Q: How can a small protein cover a site where exposed hydrophobic side chains lie among charged and hydrogen-bonding groups? The target is bacterial constitutive lysine decarboxylase 2, and the binder is a 64-residue minibinder.

Target sequence: MIRQHQLPQLMLSAFDVLPEMKMTPHHAWQRQIKGEVETIELENLVGRISANMILPYPPGVPLLMPGEMITEESRAVLDFLLMLCSIGRHYPGFETDIHGAKRDEDGVYRVRVLKNDERLAR

Starting binder: QDEDEVLEKAEAKYEYHKEMLKEFSEFLPEDDEDYEFIMEFADMSAKQFLEALEKLLKILEIFQ

Structure prediction before any mutation:
């Protein structure tokens, strides 16, 4: 259970460890225009390479670049994003808009990631 | 965690991301879905970046 008094720490932790840069944003974009992407639930992002820049409002700054991958060491970035997605349930009037993610009709946020590449898996 | 230390790390992350996007923005077509957001970030100063983070941090401190 996450207590309400831990919200500032959750945000601060998201900036403590950088996600891993698996490829340049340009390279990821090239993969995306070739259609080498798939859509997944945001909560499953750890270990996948983001196809898009992920930019939540608030705070209005990027948390993840195209080509970056959240790892267990940088999981706090995902935890912060998930907190932003859910915070309006506890604090009416707080609005979240995340560029690079789409909230579908089932209320679940989904993101585009690069399809697995056997050469990278080696 | 010391807030000032984390904000210094956040500023370093900001600079890293801006450098990374500088080259990318030169090749990005204007009709790409990320274009306007990348240009908005490119226009953001380090001061504006830190102010955005501090503003949200204060809001979260009010939430208990």
């Amino acid at each position: 259970m996450i207590r309400q008094h831990q919200l500032p720490q959750l945000m601060l932790s998201a900036f403590d460890v950088l996600p891993e840069m698996k490829m340049t944003p340009h390279h990821a974009w090239q993969r995306q225009i070739k259609g080498e992407v798939e859509t997944i639930e945001l909560e499953n992002l750890v270990g996948r390479i983001s196809a898009n820049m992920i930019l939540p409002y608030p705070p209005g700054v990027p948390l993840l670049m195209p080509g970056e991958m959240i790892t267990e060491e940088s999981r706090a970035v995902l935890d912060f994003l998930l907190m932003l997605c859910s915070i309006g349930r506890h604090y009416p009037g707080f609005e979240t808009d995340i560029h690079g993610a789409k909230r579908d009709e089932d209320g679940v946020y989904r993101v585009r990631v690069l399809k697995n590449d056997e050469r990278l898996a080696r | 965690q010391d807030e000032d230390e984390v904000l210094e790390k956040a500023e370093a992350k900001y600079e890293y991301h801006k450098e990374m996007l500088k080259e990318f923005s030169e090749f990005l077509p204007e009709d790409d879905e990320d274009y306007e957001f990348i240009m908005e970030f490119a226009d953001m100063s380090a001061k504006q970046f830190l102010e955005a983070l501090e503003k949200l941090l204060k809001i979260l401190e009010i939430f208990q």

A: It has to bury greasy surface while supplying partners for polar groups that lose their water. All structures and binding effects here are computed, not measured.

Q: Does P29S+E33G make it bind better?

A: No, predicted binding is far worse. The binder's loop loses Pro29's contact with target Trp29, along with Glu33's hydrogen bond to target Asn52 and salt bridge to Arg112. Serine and glycine may also loosen the loop.

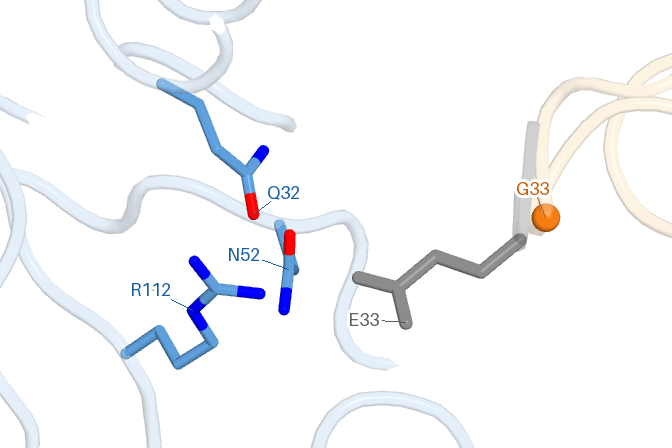
E33G near target Asn52 and Arg112, with the old side chain gray, the new orange and target residues blue. Only one of the repeated predictions is pictured each time, with dashes for its possible hydrogen bonds; only those that persist from model to model count as bonds in the text.

Q: Is M20L+F63L a gain or a loss?

A: A predicted gain, so this becomes the working design. Binder Leu20 keeps only target Met21. Binder Leu63 gives up target Ile87 but stays against Tyr91 and Phe94, and its backbone now hydrogen-bonds to Tyr91. That bond might help, though either change could be responsible.

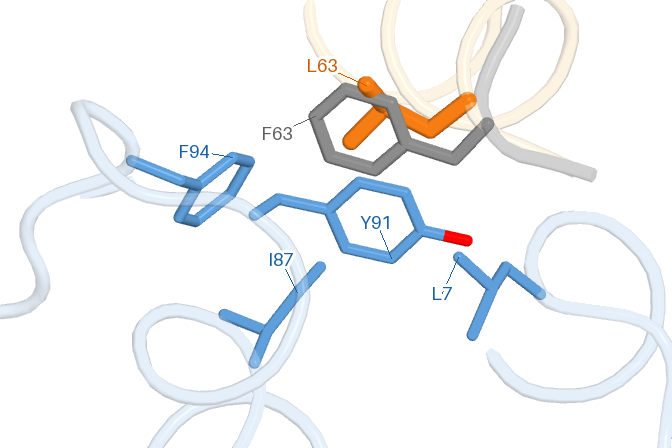
F63L beside target Ile87, Tyr91 and Phe94.

Q: Would P29E+F37L leave binding unaffected?

A: No, it is expected to drop. Binder Glu29 leaves target Trp29, and Leu37 in helix 2 keeps target His99 without reaching Leu55 or Tyr57. Thinner packing is a plausible cause.

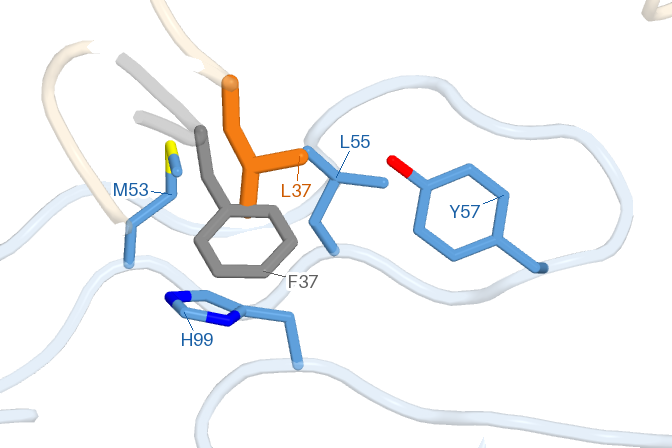
F37L beside target Leu55, Tyr57 and His99.

Q: Does K13I+F41I hurt binding?

A: Yes, modelled binding suffers greatly. In helix 1, Ile13 still meets target Phe15 and Leu18 but cannot replace lysine's hydrogen bond to the target backbone. In helix 2, Ile41 trades target Met65 for Leu55. Either could matter.

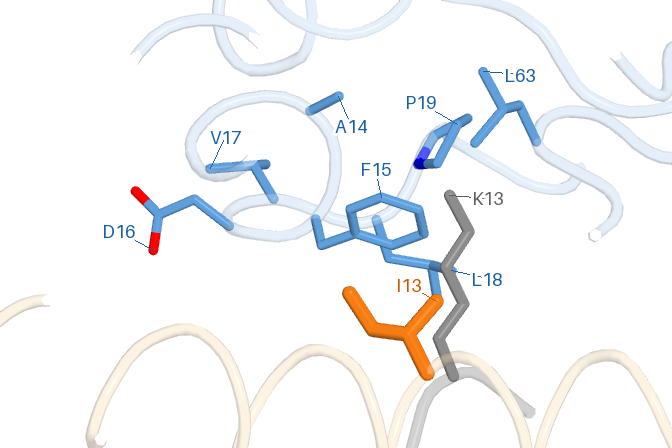
K13I beside target Phe15, Leu18 and Leu63.

Q: Does F24Y+F37Q reduce affinity?

A: No, it raises predicted affinity, and both changes join the working design. Binder Tyr24 keeps the ring's contacts with target Pro25, His26 and Trp29. Binder Gln37 leaves target Tyr57 but stays against Leu55 and adds a hydrogen bond to His99, suggesting that an amide suits this partly polar patch.

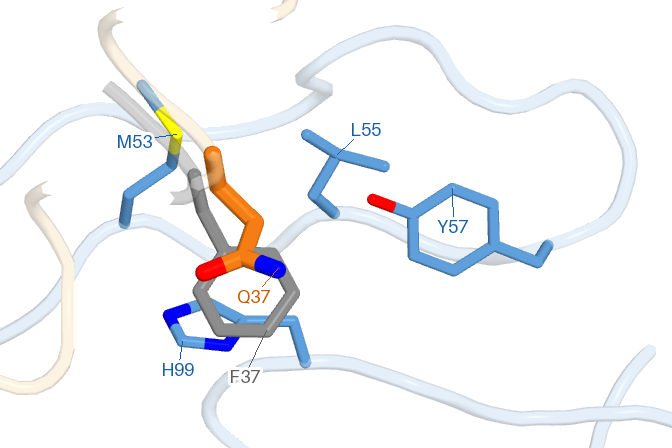
F37Q beside target Leu55, Tyr57 and His99.

Q: Does F41H+Q64F improve binding?

A: No, computed binding falls sharply. Binder His41 leaves target Met65, gaining Leu55 and a bond to Gly60's backbone. At the binder's end, Phe64 swaps target Pro8 for Tyr91. A polar ring among hydrophobic neighbours may be costly at 41.

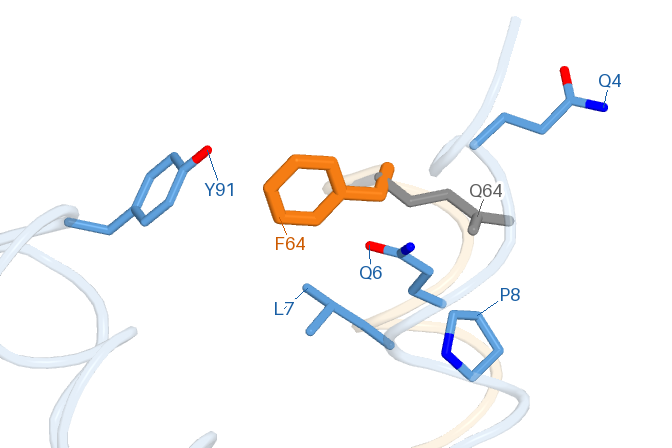
Q64F near target Leu7, Pro8 and Tyr91.

Q: Would you call D2M+K13V a gain or a loss?

A: A predicted loss. Binder Met2 gains contact with target Leu12, but Val13 cannot make lysine's hydrogen bonds to the backbone of target Ala14 and Val17. Those carbonyls probably favor a donor.

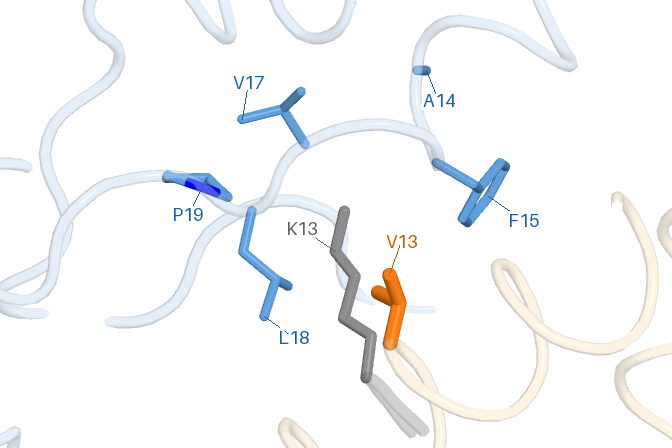
K13V beside target Ala14, Val17 and Leu18.

Q: Is binding unaffected by K9F+E40A?

A: No, modelled binding drops. Binder Phe9 lies against target Asp16 and Val17 without lysine's salt bridge, and Ala40 loses the hydrogen bond to target Tyr57. Binder Glu33 and Asp34 lose bonds too.

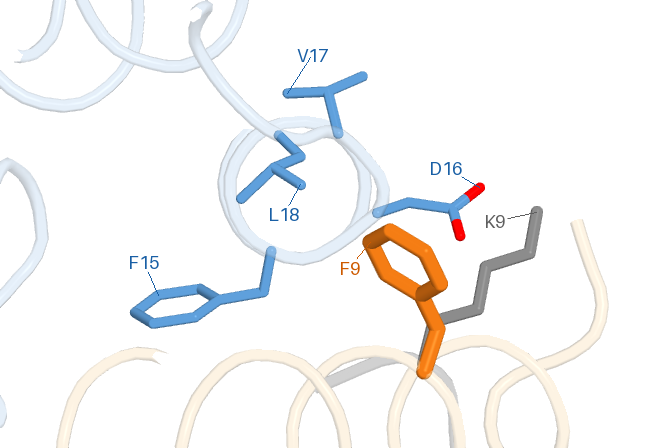
K9F beside target Asp16 and Val17.

Q: Does K9A+E23D hurt?

A: No, it is predicted to be essentially neutral, and is not kept. Binder Ala9 only grazes target Phe15 and Asp16, while position 23 has no lasting contact either way. The lost salt bridge to Asp16 therefore looks dispensable.

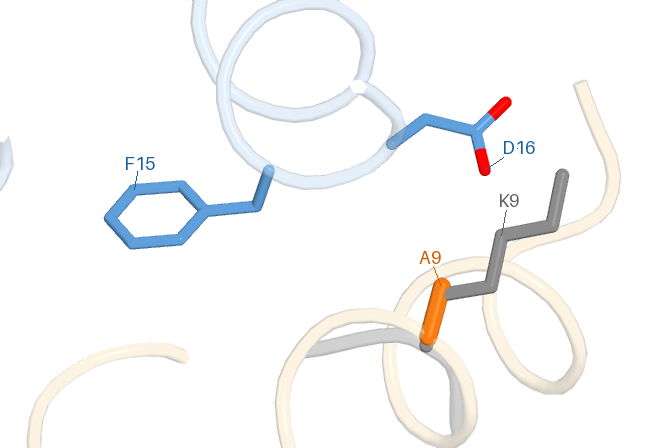
K9A beside target Phe15 and Asp16.

Q: Does Q1S+E40A lower affinity?

A: No, computed affinity stays about level, and the working design stands. Binder Ser1 lets go of target Leu12 and Ser13, and Ala40 again loses target Tyr57. This points toward Phe9 as the trouble in the K9F+E40A round.

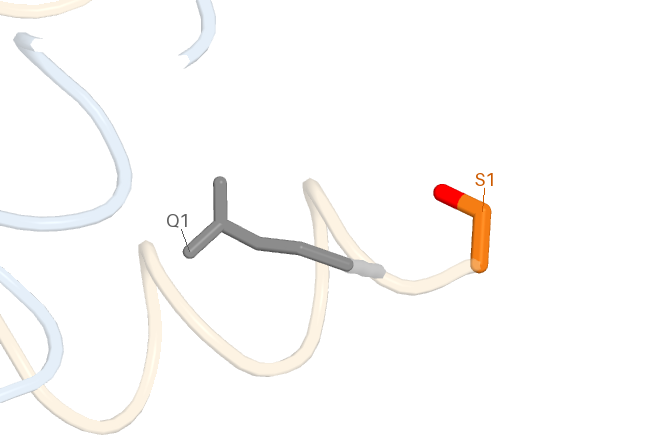
Q1S, with the old binder laid onto the new pose and no target residue close enough to draw.

Q: Does E3N+L53F bind better?

A: No, it is predicted to bind far worse. Binder Asn3 loses only a glancing touch on target Leu12. In helix 3, Phe53 keeps target Met11 and Phe15 but loses Pro59, and helix 1's contacts rearrange, perhaps because the ring is too bulky.

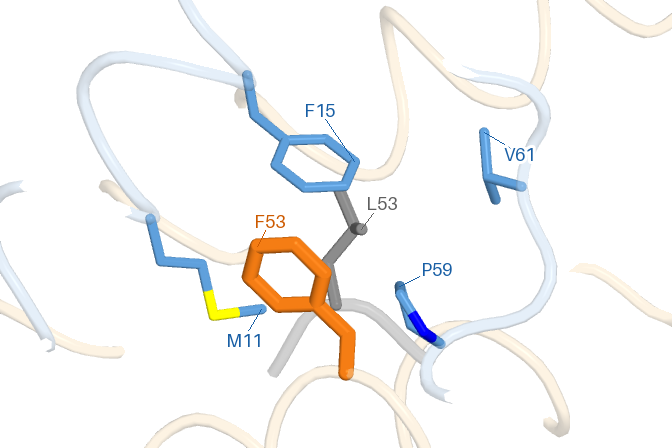
L53F beside target Met11, Phe15 and Pro59.

Q: Gain or loss for L28Y+Q37N?

A: A large predicted loss. Binder Tyr28 reaches target Trp29, which binder Tyr24 now misses, so the rings may compete. The shorter Asn37 still bonds to target His99 but no longer covers Leu55.

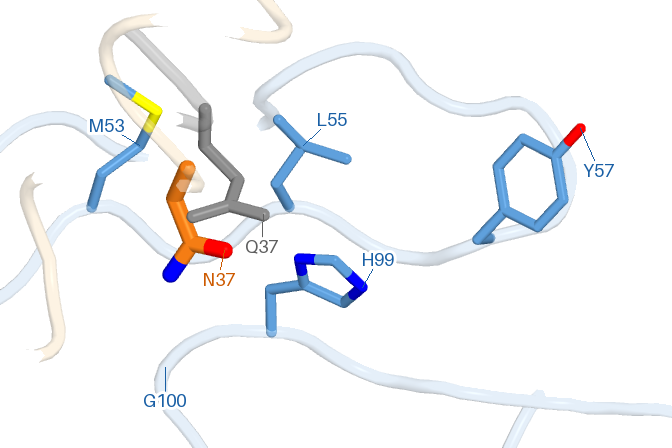
Q37N beside target Leu55 and His99.

Q: Would Y16A+E33R leave binding as it is?

A: No, expected binding drops steeply. Binder Ala16 loses target Leu18. Binder Arg33 forfeits glutamate's links to target Asn52 and Arg112, and its positive charge may repel that arginine.

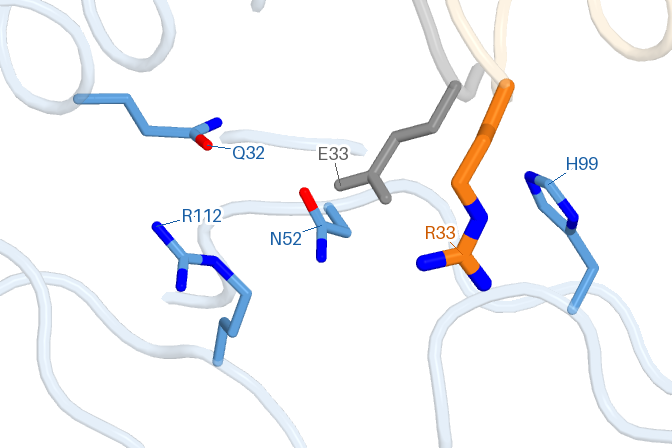
E33R near target Asn52, His99 and Arg112.

Q: Does K13R+Q37Y+L56T harm binding?

A: Yes, predicted binding suffers. Binder Arg13 still bonds to the target backbone, at Val17 and Leu63. Binder Tyr37 packs more widely but loses the hydrogen bond to target His99, while Thr56 in helix 3 loses target Phe80 and Phe94. This round cannot separate their effects.

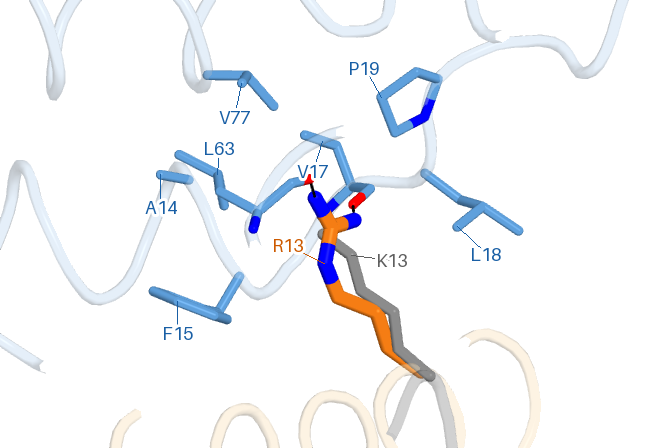
K13R beside target Phe15, Val17, Leu18 and Leu63.

Q: Does Q37L+L56I reduce affinity?

A: Yes, computed affinity falls greatly. Binder Leu37 touches target Met53, Leu55 and His99 but cannot hydrogen-bond through its side chain. Binder Ile56, branched nearer the backbone, loses target Phe80 and Phe94. The missing bond or the altered shape could contribute.

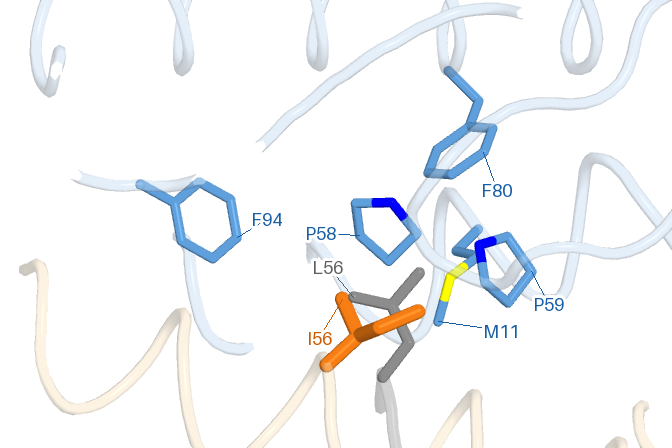
L56I near target Met11, Pro59, Phe80 and Phe94.

Q: Does D34S+E40L+L57I strengthen binding?

A: No, modelled binding is much weaker. Binder Asp34 bonds to target Asn52, His99 and Met53's backbone, whereas serine keeps only His99. Binder Leu40 loses target Tyr57, and Ile57 loses target Pro8. The broken aspartate network is a reasonable suspect.

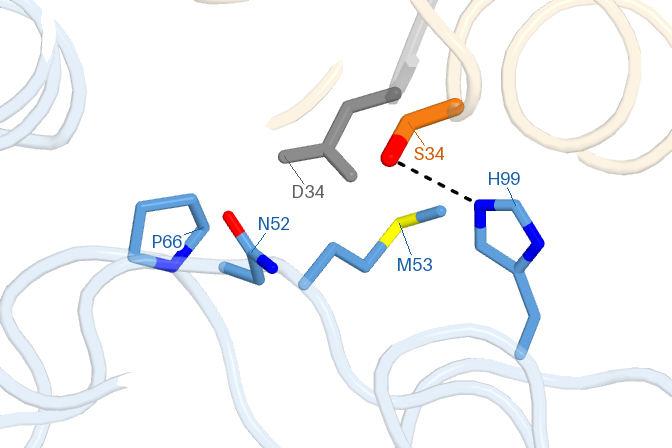
D34S beside target Asn52, Met53 and His99.

Q: Is L53Y+Q64D a gain or a loss?

A: A large predicted loss, and the binder shifts on the target. Its Tyr53 leaves target Phe15 and Pro59 for Leu7, while its Asp64 comes away from target Leu7 and Pro8. Again, a ring at 53 may not fit.

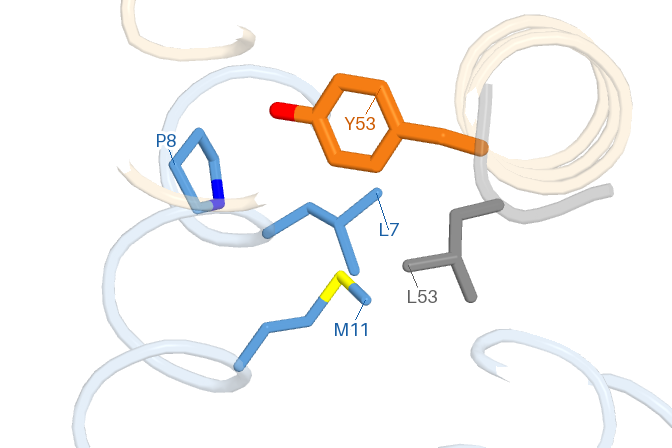
L53Y near target Leu7, Pro8 and Met11, with the old binder laid onto the new pose.

Q: Is it true that L21G+F49Y+I59M leaves binding unaffected?

A: No, binding is expected to drop. Binder Tyr49 and Met59 keep target Val61 and Phe94 respectively, but Gly21 scarcely reaches target Met65. Glycine removes leucine's packing surface and may destabilize helix 1.

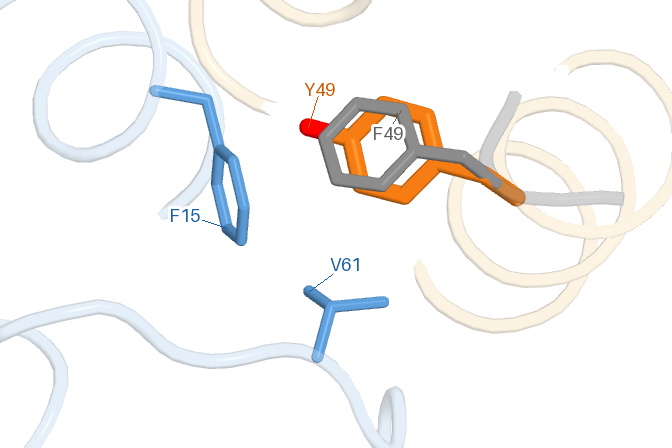
F49Y beside target Phe15 and Val61.

Q: Does E23D+A52K+L56T hurt binding?

A: No, it is predicted to help, and all three changes are kept. Binder Asp23 stays off the target, Lys52 meets target Val61 where alanine met Pro59, and Thr56 keeps target Met11, Pro58 and Pro59 while losing Phe80 and Phe94. Lysine's longer chain may contribute, but the contacts do not clearly explain the gain.

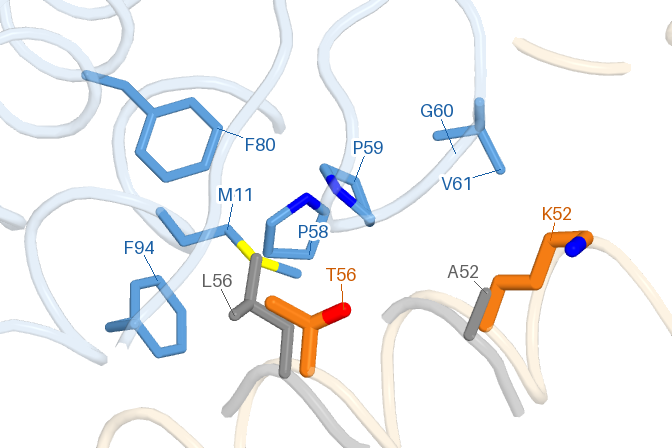
L56T and A52K near target Met11, Pro58, Pro59 and Val61.

Q: Which design is best overall?

A: The one carrying M20L+E23D+F24Y+F37Q+A52K+L56T+F63L. It is predicted to bind far better than the start, with a confidently modelled interface.

Final binder: QDEDEVLEKAEAKYEYHKELLKDYSEFLPEDDEDYEQIMEFADMSAKQFLEKLEKTLKILEILQ

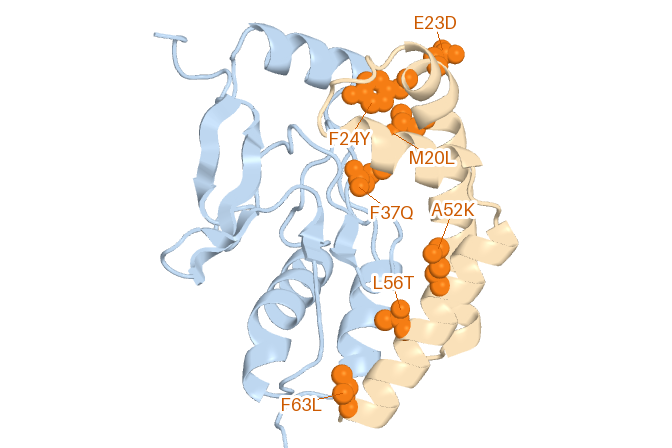
The final complex, with the target pale blue, the binder pale orange and side chains that differ from the start as orange spheres.

Q: What does this target want from a binder?

A: Since changes come in groups, single-position preferences are inferences. The predictions favor aliphatic packing from binder Leu53, Leu57 and Leu60 around target Met11, leucine at binder 20, 21 and 63, and aromatic rings at 24, against target Trp29, and 41, against target Pro62. Threonine is acceptable at binder 56 alongside Lys52 and Asp23.

They also favor well-placed polar groups: binder Lys13 donating to the target backbone, Glu33 pairing with target Arg112, Asp34 bonding to target Asn52 and His99, and Gln37 reaching both target His99 and Leu55. The polar contacts of binder 1, 9 and 40 look optional.

On the binder, they disfavor aromatic rings at 53, branched hydrophobic residues at 13, glycine at 21, replacing Pro29 or Gln37, and removing the acids at 33 and 34.